Engineer: What is the target?

Analyst: It is a GntR-family regulatory protein from Sinosporangium album, possibly just one domain of it. Every structure and binding outcome we discuss is computed, and none comes from measurement.

Engineer: The target sequence is: MPLPQQIAACLRADIHNGTLLPGQPLPSELRLAQQHGVCRHTVRCAIALLREQGTIYTIRAEGSYVGPRTAPKLRPPLKYEEIADDLRRQIHDGRLPTGRRLPNETTLATRYAVARDTIRAAINLLRDSRHVHTLPRRGTFITH

The starting binder, a 72-residue minibinder, is: MSEKEKRLMQELARLIKEYNGKAVGFELLGYDERDDVFYFRVGPNAPLLIISKENAKKMIDYYRELIREEEQ

Predicted complex (target, then binder):
Amino acid sequence: MPLPQQIAACLRADIHNGTLLPGQPLPSELRLAQQHGVCRHTVRCAIALLREQGTIYTIRAEGSYVGPRTAPKLRPPLKYEEIADDLRRQIHDGRLPTGRRLPNETTLATRYAVARDTIRAAINLLRDSRHVHTLPRRGTFITH
Amino acid sequence: MSEKEKRLMQELARLIKEYNGKAVGFELLGYDERDDVFYFRVGPNAPLLIISKENAKKMIDYYRELIREEEQ
């Protein structure tokens, strides 16, 4: 069995026996390479095998996580998640009233002192959980 | 760490062991009040895991749903 398949099988076994939990980030490619005594390319190939099988999933710029995607993540909240939670609290508290327009990305980026991409990611979380919806040419609104 | 935080992670540990089997080790290592996160490990030699209090609650709900689905 080629080394990538051997490493993938080891990781898959760890997932099935509960050593790696749903929502858990995989160790970095460097850490996995050190643990298995292989080069980083070999680890990358093993991760690709697991992704093809649906055992893990990858989020660009964040890394890979044990599936399914619906499992809560076992890592500290990222900045965009903190912002989404804060906006959700404002919606719940009525500080962002139902039916009202959400401040635009530039305004929110200034308020939270983050890049616009971070705000966009936060708004995507709110949209996915149906707290907001976007109307073309009109903006993003607090969902009833 | 307060008793409330201890009970939350004890319940999470119970559910993880129930779903994956009692042989799965769970070790609560600490709680950082500043960042509102727990540090824990599942199994000897397992990597350090970090979870927010909010996500610990969500993970409890997640495992309760998994266990309920298997009973059907």

Which site are we looking at?

Analyst: It covers target residues I15 to Q24, a proline-rich loop from P68 to P77, and nearby helical residues including E82, D85, R88 and R89.

Engineer: The first mutant makes V42Q, I50W and S52W in the binder's strands and M59F in helix 2. How does it fare?

Analyst: The starting binder has no reliable predicted placement, so the old residues have no known partners. The mutant scores below it and is just as uncertainly placed, leaving no contacts to explain why.

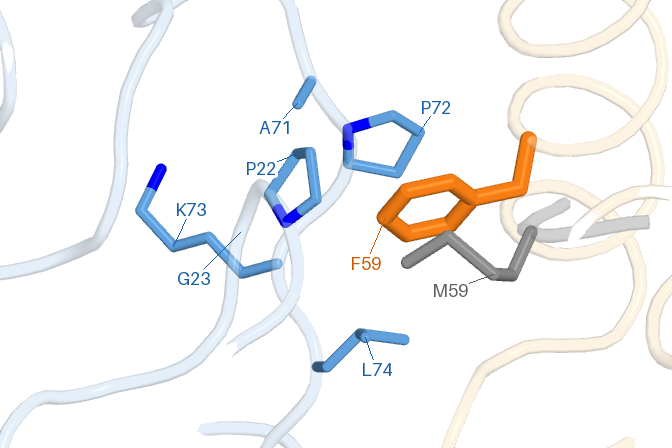
Binder replacement M59F near target P22, P72 and L74, with the old side chain gray, the new one orange and target residues blue. Throughout, dashed lines are the polar contacts of just the one model drawn; some don't hold up in repeat predictions, and the text doesn't count them.

Engineer: What about I16Y in helix 1 with V42Y in strand 2?

Analyst: Neither old residue has a defined contact. The pair underperforms the start in silico, and the tyrosines bring no dependable binding mode.

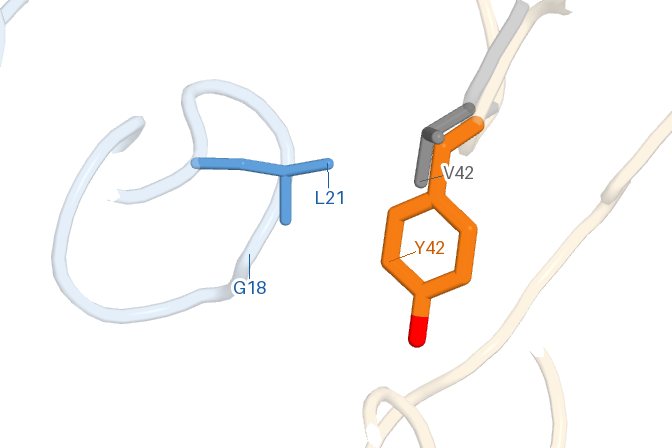
Binder replacement V42Y near target G18 and L21.

Engineer: And F40V in strand 2 with M59F?

Analyst: Again the original partners are unknown. Predicted affinity decreases, and the placement stays too uncertain to suggest a cause.

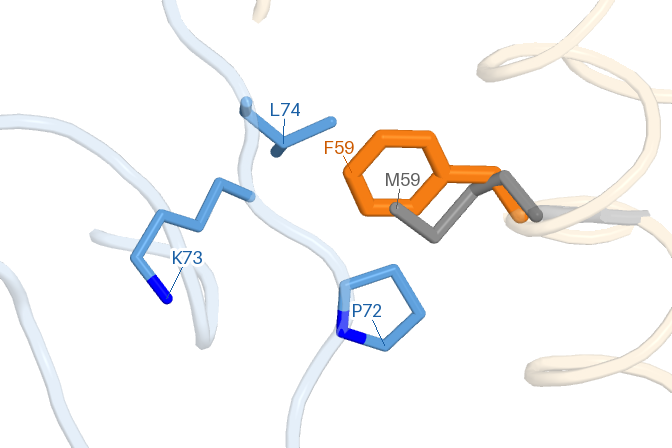
Binder replacement M59F near target P72, K73 and L74, with the old binder laid onto the new pose.

Engineer: Suppose we make I50E in strand 3 and K58R in helix 2.

Analyst: These also begin without assignable contacts. The mutant scores below the start and remains unsettled on the target, so we keep the starting sequence.

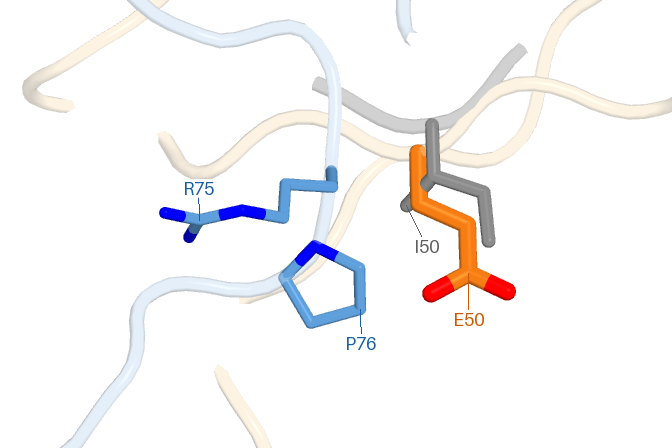
Binder replacement I50E near target R75 and P76.

Engineer: What do N20F in helix 1 and D36Q in strand 2 do?

Analyst: Neither old side chain has an established partner. The modelled interface improves greatly, and this becomes the best design so far. A defined pose appears, with F20 lying against target H16, N17, G18, L21 and P22, while Q36 makes no consistent contact. The ring plausibly supplies a nonpolar anchor, though removing the charge at 36 could also matter.

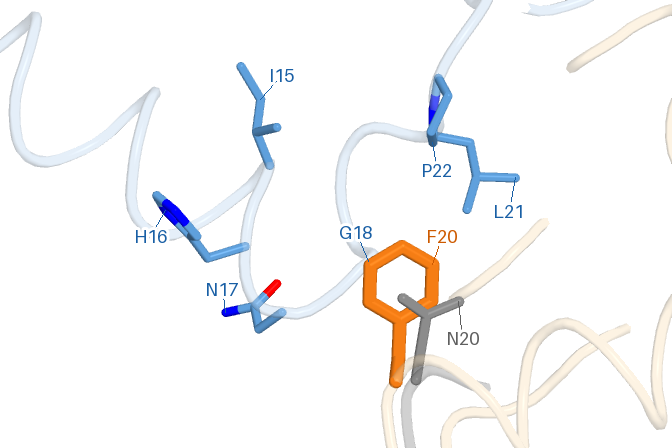
Binder replacement N20F beside target H16, N17, G18, L21 and P22.

Engineer: Building on that, what about P47S in a loop and Y62A in helix 2?

Analyst: P47 only grazes target Q24, whereas Y62 rests on P22, P68, A71 and P72. Predicted affinity decreases sharply, and the defined pose is lost. Aromatic rings suit proline surfaces, so losing the tyrosine is the likelier cause, although serine may also loosen the loop.

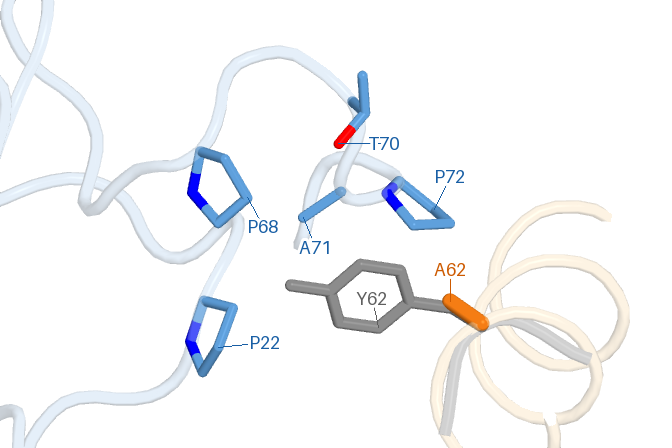
Binder replacement Y62A near target P22, P68, A71 and P72, with the mutant laid onto the earlier design's pose.

Engineer: How about K17S, K22E, I50G and M59L together?

Analyst: The binder's two lysines have no regular partners. I50 touches target P76 and forms a backbone hydrogen bond with R75, and M59 contacts P72 and L74. This mutant underperforms the best design so far in silico. S17 and E22 stay unengaged, L59 keeps the methionine's partners, and binder V37 picks up P76. G50 retains the hydrogen bond but loses P76, and glycine may also destabilize the strand.

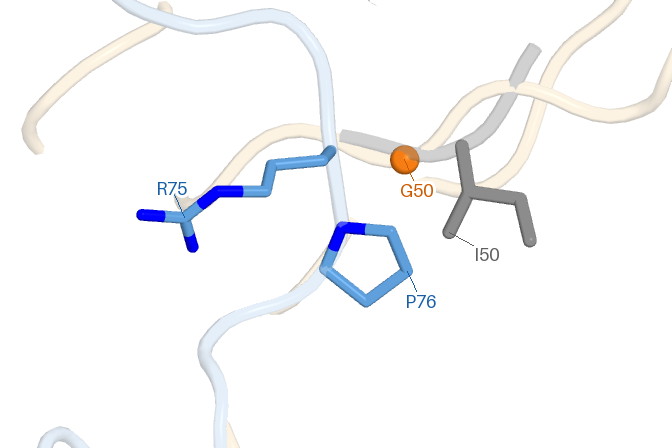
Binder replacement I50G beside target R75 and P76.

Engineer: What happens with F20H and K58W?

Analyst: F20 covers the target patch from H16 to P22, and K58 touches P72. The pair is expected to enhance affinity, and both are carried forward. H20 gives up L21 and P22 but hydrogen-bonds to the backbone of H16 and G18. W58 spreads across T70, A71 and P72, and the backbone bond from binder I50 moves to L74. Histidine seems suited to exposed backbone and tryptophan to the loop's surface, but their contributions cannot be separated.

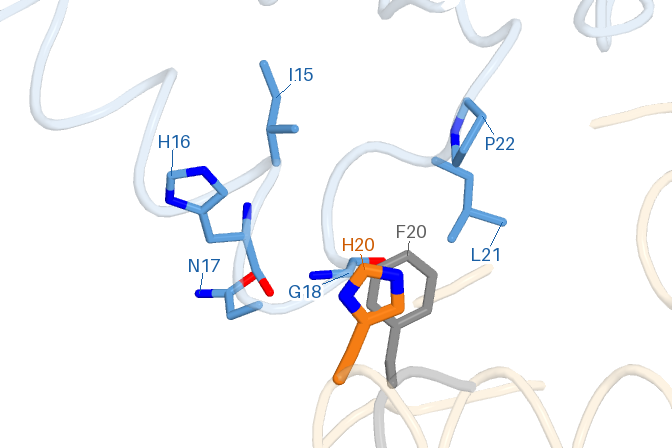
Binder replacement F20H beside target H16, N17, G18, L21 and P22.

Engineer: Take D35R in a loop, I50V, and E54Y and Y62F in helix 2. What follows?

Analyst: D35 and E54 have no lasting contacts. I50 lies against target R75 and P76, and Y62 against P22 and P68. The mutant scores above the best design so far and takes its place, with all four replacements retained.

R35 forms a salt bridge with target E82, Y54 leans on R88, and F62 adds A71. V50 keeps its side-chain partners, with its backbone bond back on R75. Binder Q36 and V37 also reach R89 and P77. Reversing a negative charge near E82 and putting a ring against an arginine both make chemical sense, though no replacement is isolated.

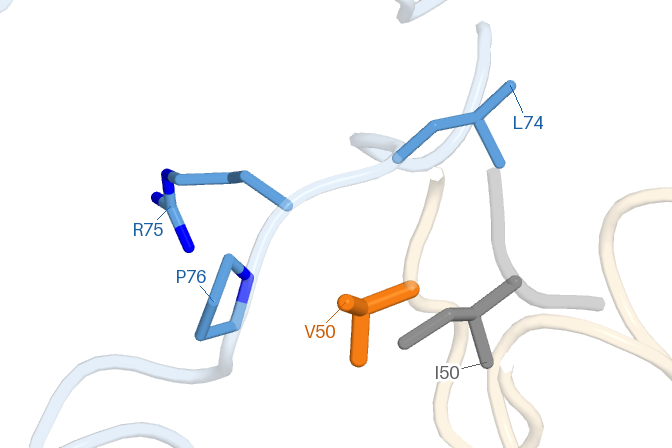
Binder replacement I50V beside target L74, R75 and P76.

Engineer: From there, what do S52D in strand 3 and F62V give?

Analyst: S52 just brushes target D85, and F62 sits on P22, P68 and A71. The modelled interface deteriorates. The binder shifts, V62 loses P22, D52 finds no partner, and the R35 salt bridge disappears despite new contacts with target Y80 and E81. Valine may be too short, and aspartate may be repelled by D85.

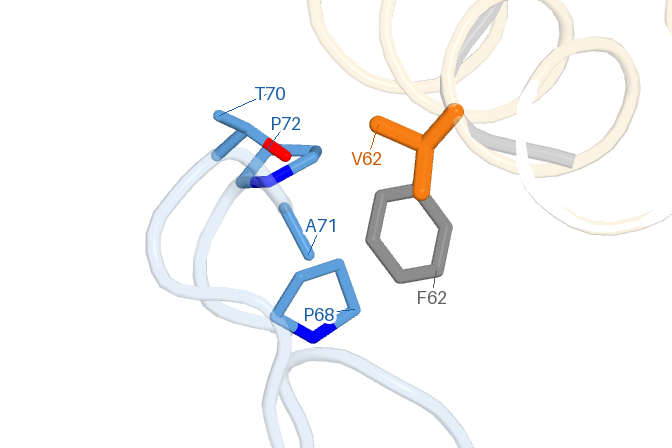
Binder replacement F62V near target P68 and A71, with the old binder laid onto the new pose.

Engineer: And Q36M, F40L, N55H and F62Y?

Analyst: Q36 touches target R89, F40 touches L74, N55 in helix 2 touches P72, and F62 has its patch around P22. Together these are expected to reduce affinity substantially. M36 and L40 disengage, Y62 loses A71, and H55 hydrogen-bonds to the backbone of P22 and P72. The pose shifts, breaking the R35 salt bridge and the V50 backbone bond, and the new contacts apparently cannot compensate.

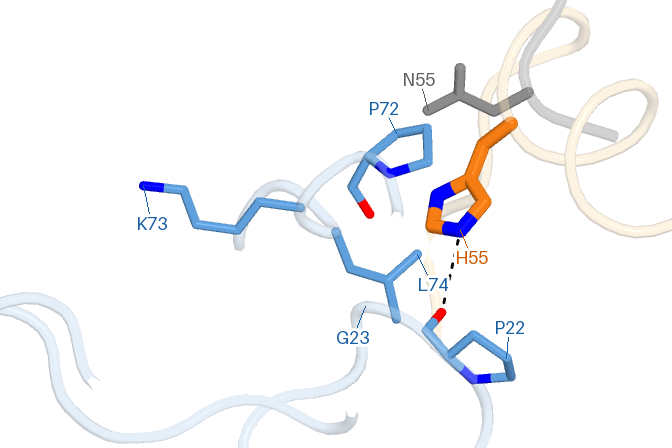
Binder replacement N55H near target P22, P72 and L74, with the old binder laid onto the new pose.

Engineer: What of I16A, Y54K, W58Y and F62M?

Analyst: I16 contacts target L21, Y54 contacts R88, and F62 spans P22, P68 and A71. W58 lies on P72 and hydrogen-bonds to the T70 backbone. The mutant scores below the best design so far. A16 loses L21, M62 loses P68, and Y58 keeps P72 without the hydrogen bond. K54 gains a salt bridge with D85 but sits near the like charge of R88, which may offset that gain.

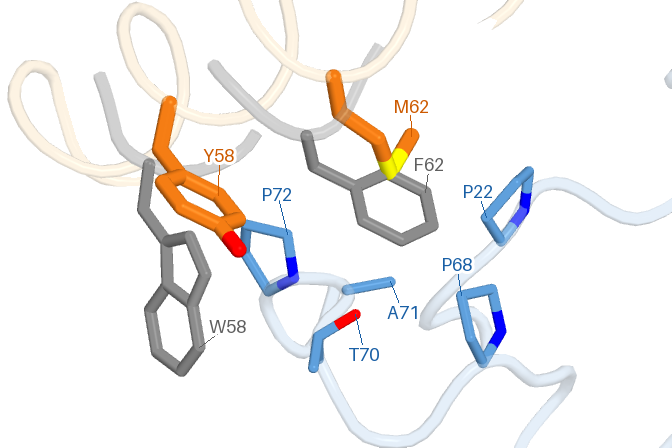
Binder replacements F62M and W58Y beside target P22, P68, T70, A71 and P72.

Engineer: What if we make Y54S and W58K?

Analyst: These replace the rings against target R88 and against T70 and P72. Predicted affinity decreases. S54 reaches nothing consistently, and K58 touches P72 without bonding to T70. The lost aromatic surface probably matters, though either position could be responsible.

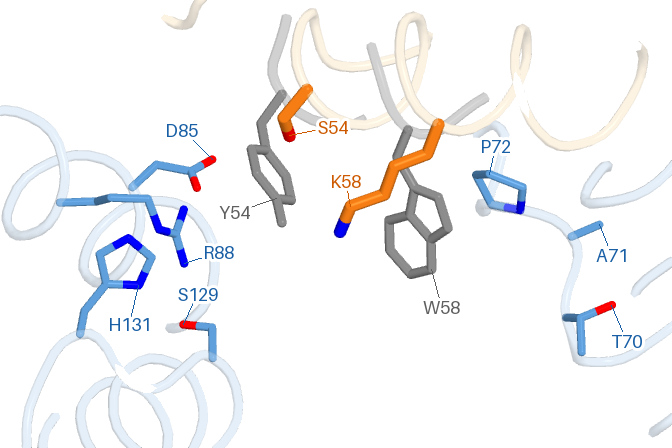
Binder replacements W58K and Y54S near target T70, P72, D85 and R88.

Engineer: How do R35F and V50W compare?

Analyst: R35 pairs with target E82, while V50 contacts R75 and P76. The mutant underperforms in silico. F35 still touches E82 but cannot form a salt bridge, and W50 keeps the valine's contacts without adding partners. The missing charge pair is the simplest explanation, although tryptophan's bulk may contribute.

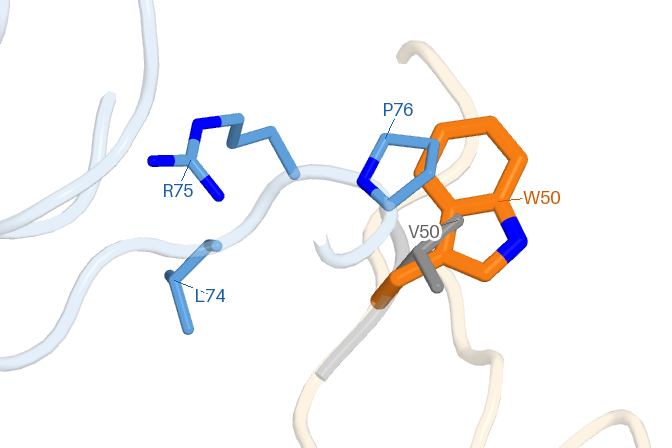
Binder replacement V50W beside target L74, R75 and P76.

Engineer: And L49I with V50A, both in strand 3?

Analyst: L49 touches target Q24, and V50 rests against R75 and P76. The modelled interface deteriorates. I49 adds L74, but A50 loses side-chain contact with R75 while keeping the backbone bond. Elsewhere, binder H20 lets go of H16 and N17, and F40 of L74. Alanine may be too small here, and these losses seem to outweigh new hydrogen bonds to R89 and K73.

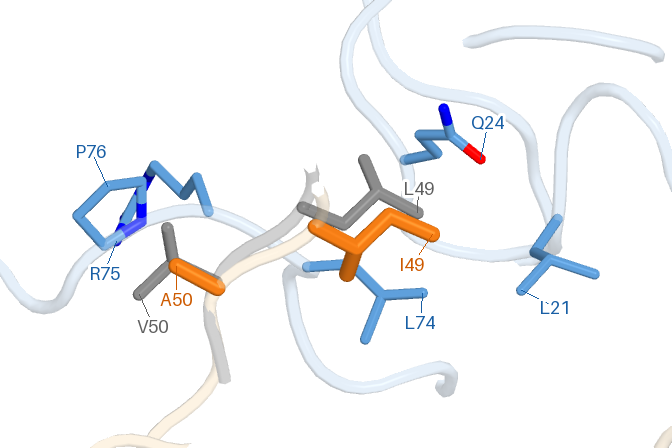
Binder replacements V50A and L49I beside target Q24, L74, R75 and P76.

Engineer: What about N55H and F62Y on their own?

Analyst: N55 touches target P72, and F62 covers P22, P68 and A71. The mutant scores far below the best design so far. H55 still touches P72, Y62 loses A71, and binder Q36, V37 and F40 lose R89, P77 and L74. This pair therefore suffices for a large predicted loss. Since Y62 was present in earlier improved designs, histidine at 55 is the stronger suspect, but it is never tested alone.

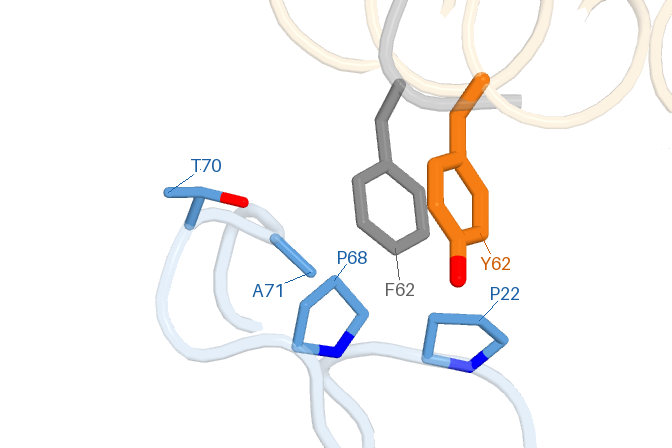
Binder replacement F62Y beside target P22, P68, T70 and A71.

Engineer: Which design is best overall?

Analyst: The one carrying N20H, D35R, D36Q, I50V, E54Y, K58W and Y62F. It scores far above the start, with a confidently predicted interface. Its sequence is: MSEKEKRLMQELARLIKEYHGKAVGFELLGYDERRQVFYFRVGPNAPLLVISKYNAKWMIDFYRELIREEEQ

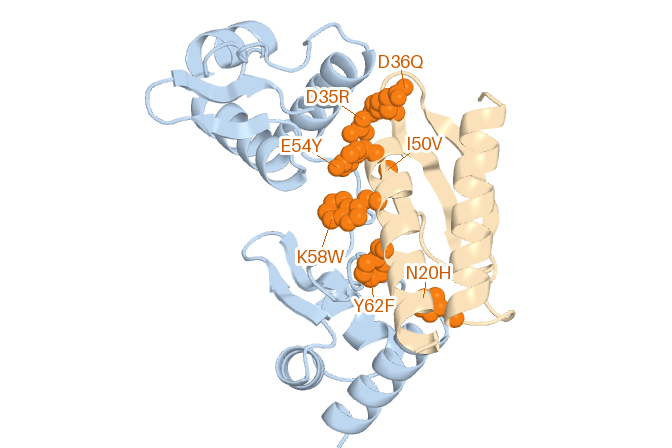
The whole final complex, with the target pale blue, the binder pale orange and side chains that differ from the start as orange spheres.

Engineer: So what does this target want from a binder?

Analyst: The predictions favor broad coverage of its proline-rich loop. Binder helix 2 provides tryptophan at 58 against T70 and P72, phenylalanine at 62 against P22, P68 and A71, and N55 and M59 against P72. Strand 3 bonds to the loop's backbone, with a modest branched side chain at 50, while F40 and I51 meet target L74.

Around that core, they favor histidine at 20 for the H16 backbone, nonpolar I16 against L21, arginine at 35 for E82 and tyrosine at 54 against R88. They disfavor small residues at 50 or 62, replacing the rings at 54 and 58, losing the positive charge at 35, aspartate at 52, and histidine at 55 alongside tyrosine at 62. Every mutant combines replacements, so each single-position preference remains an inference.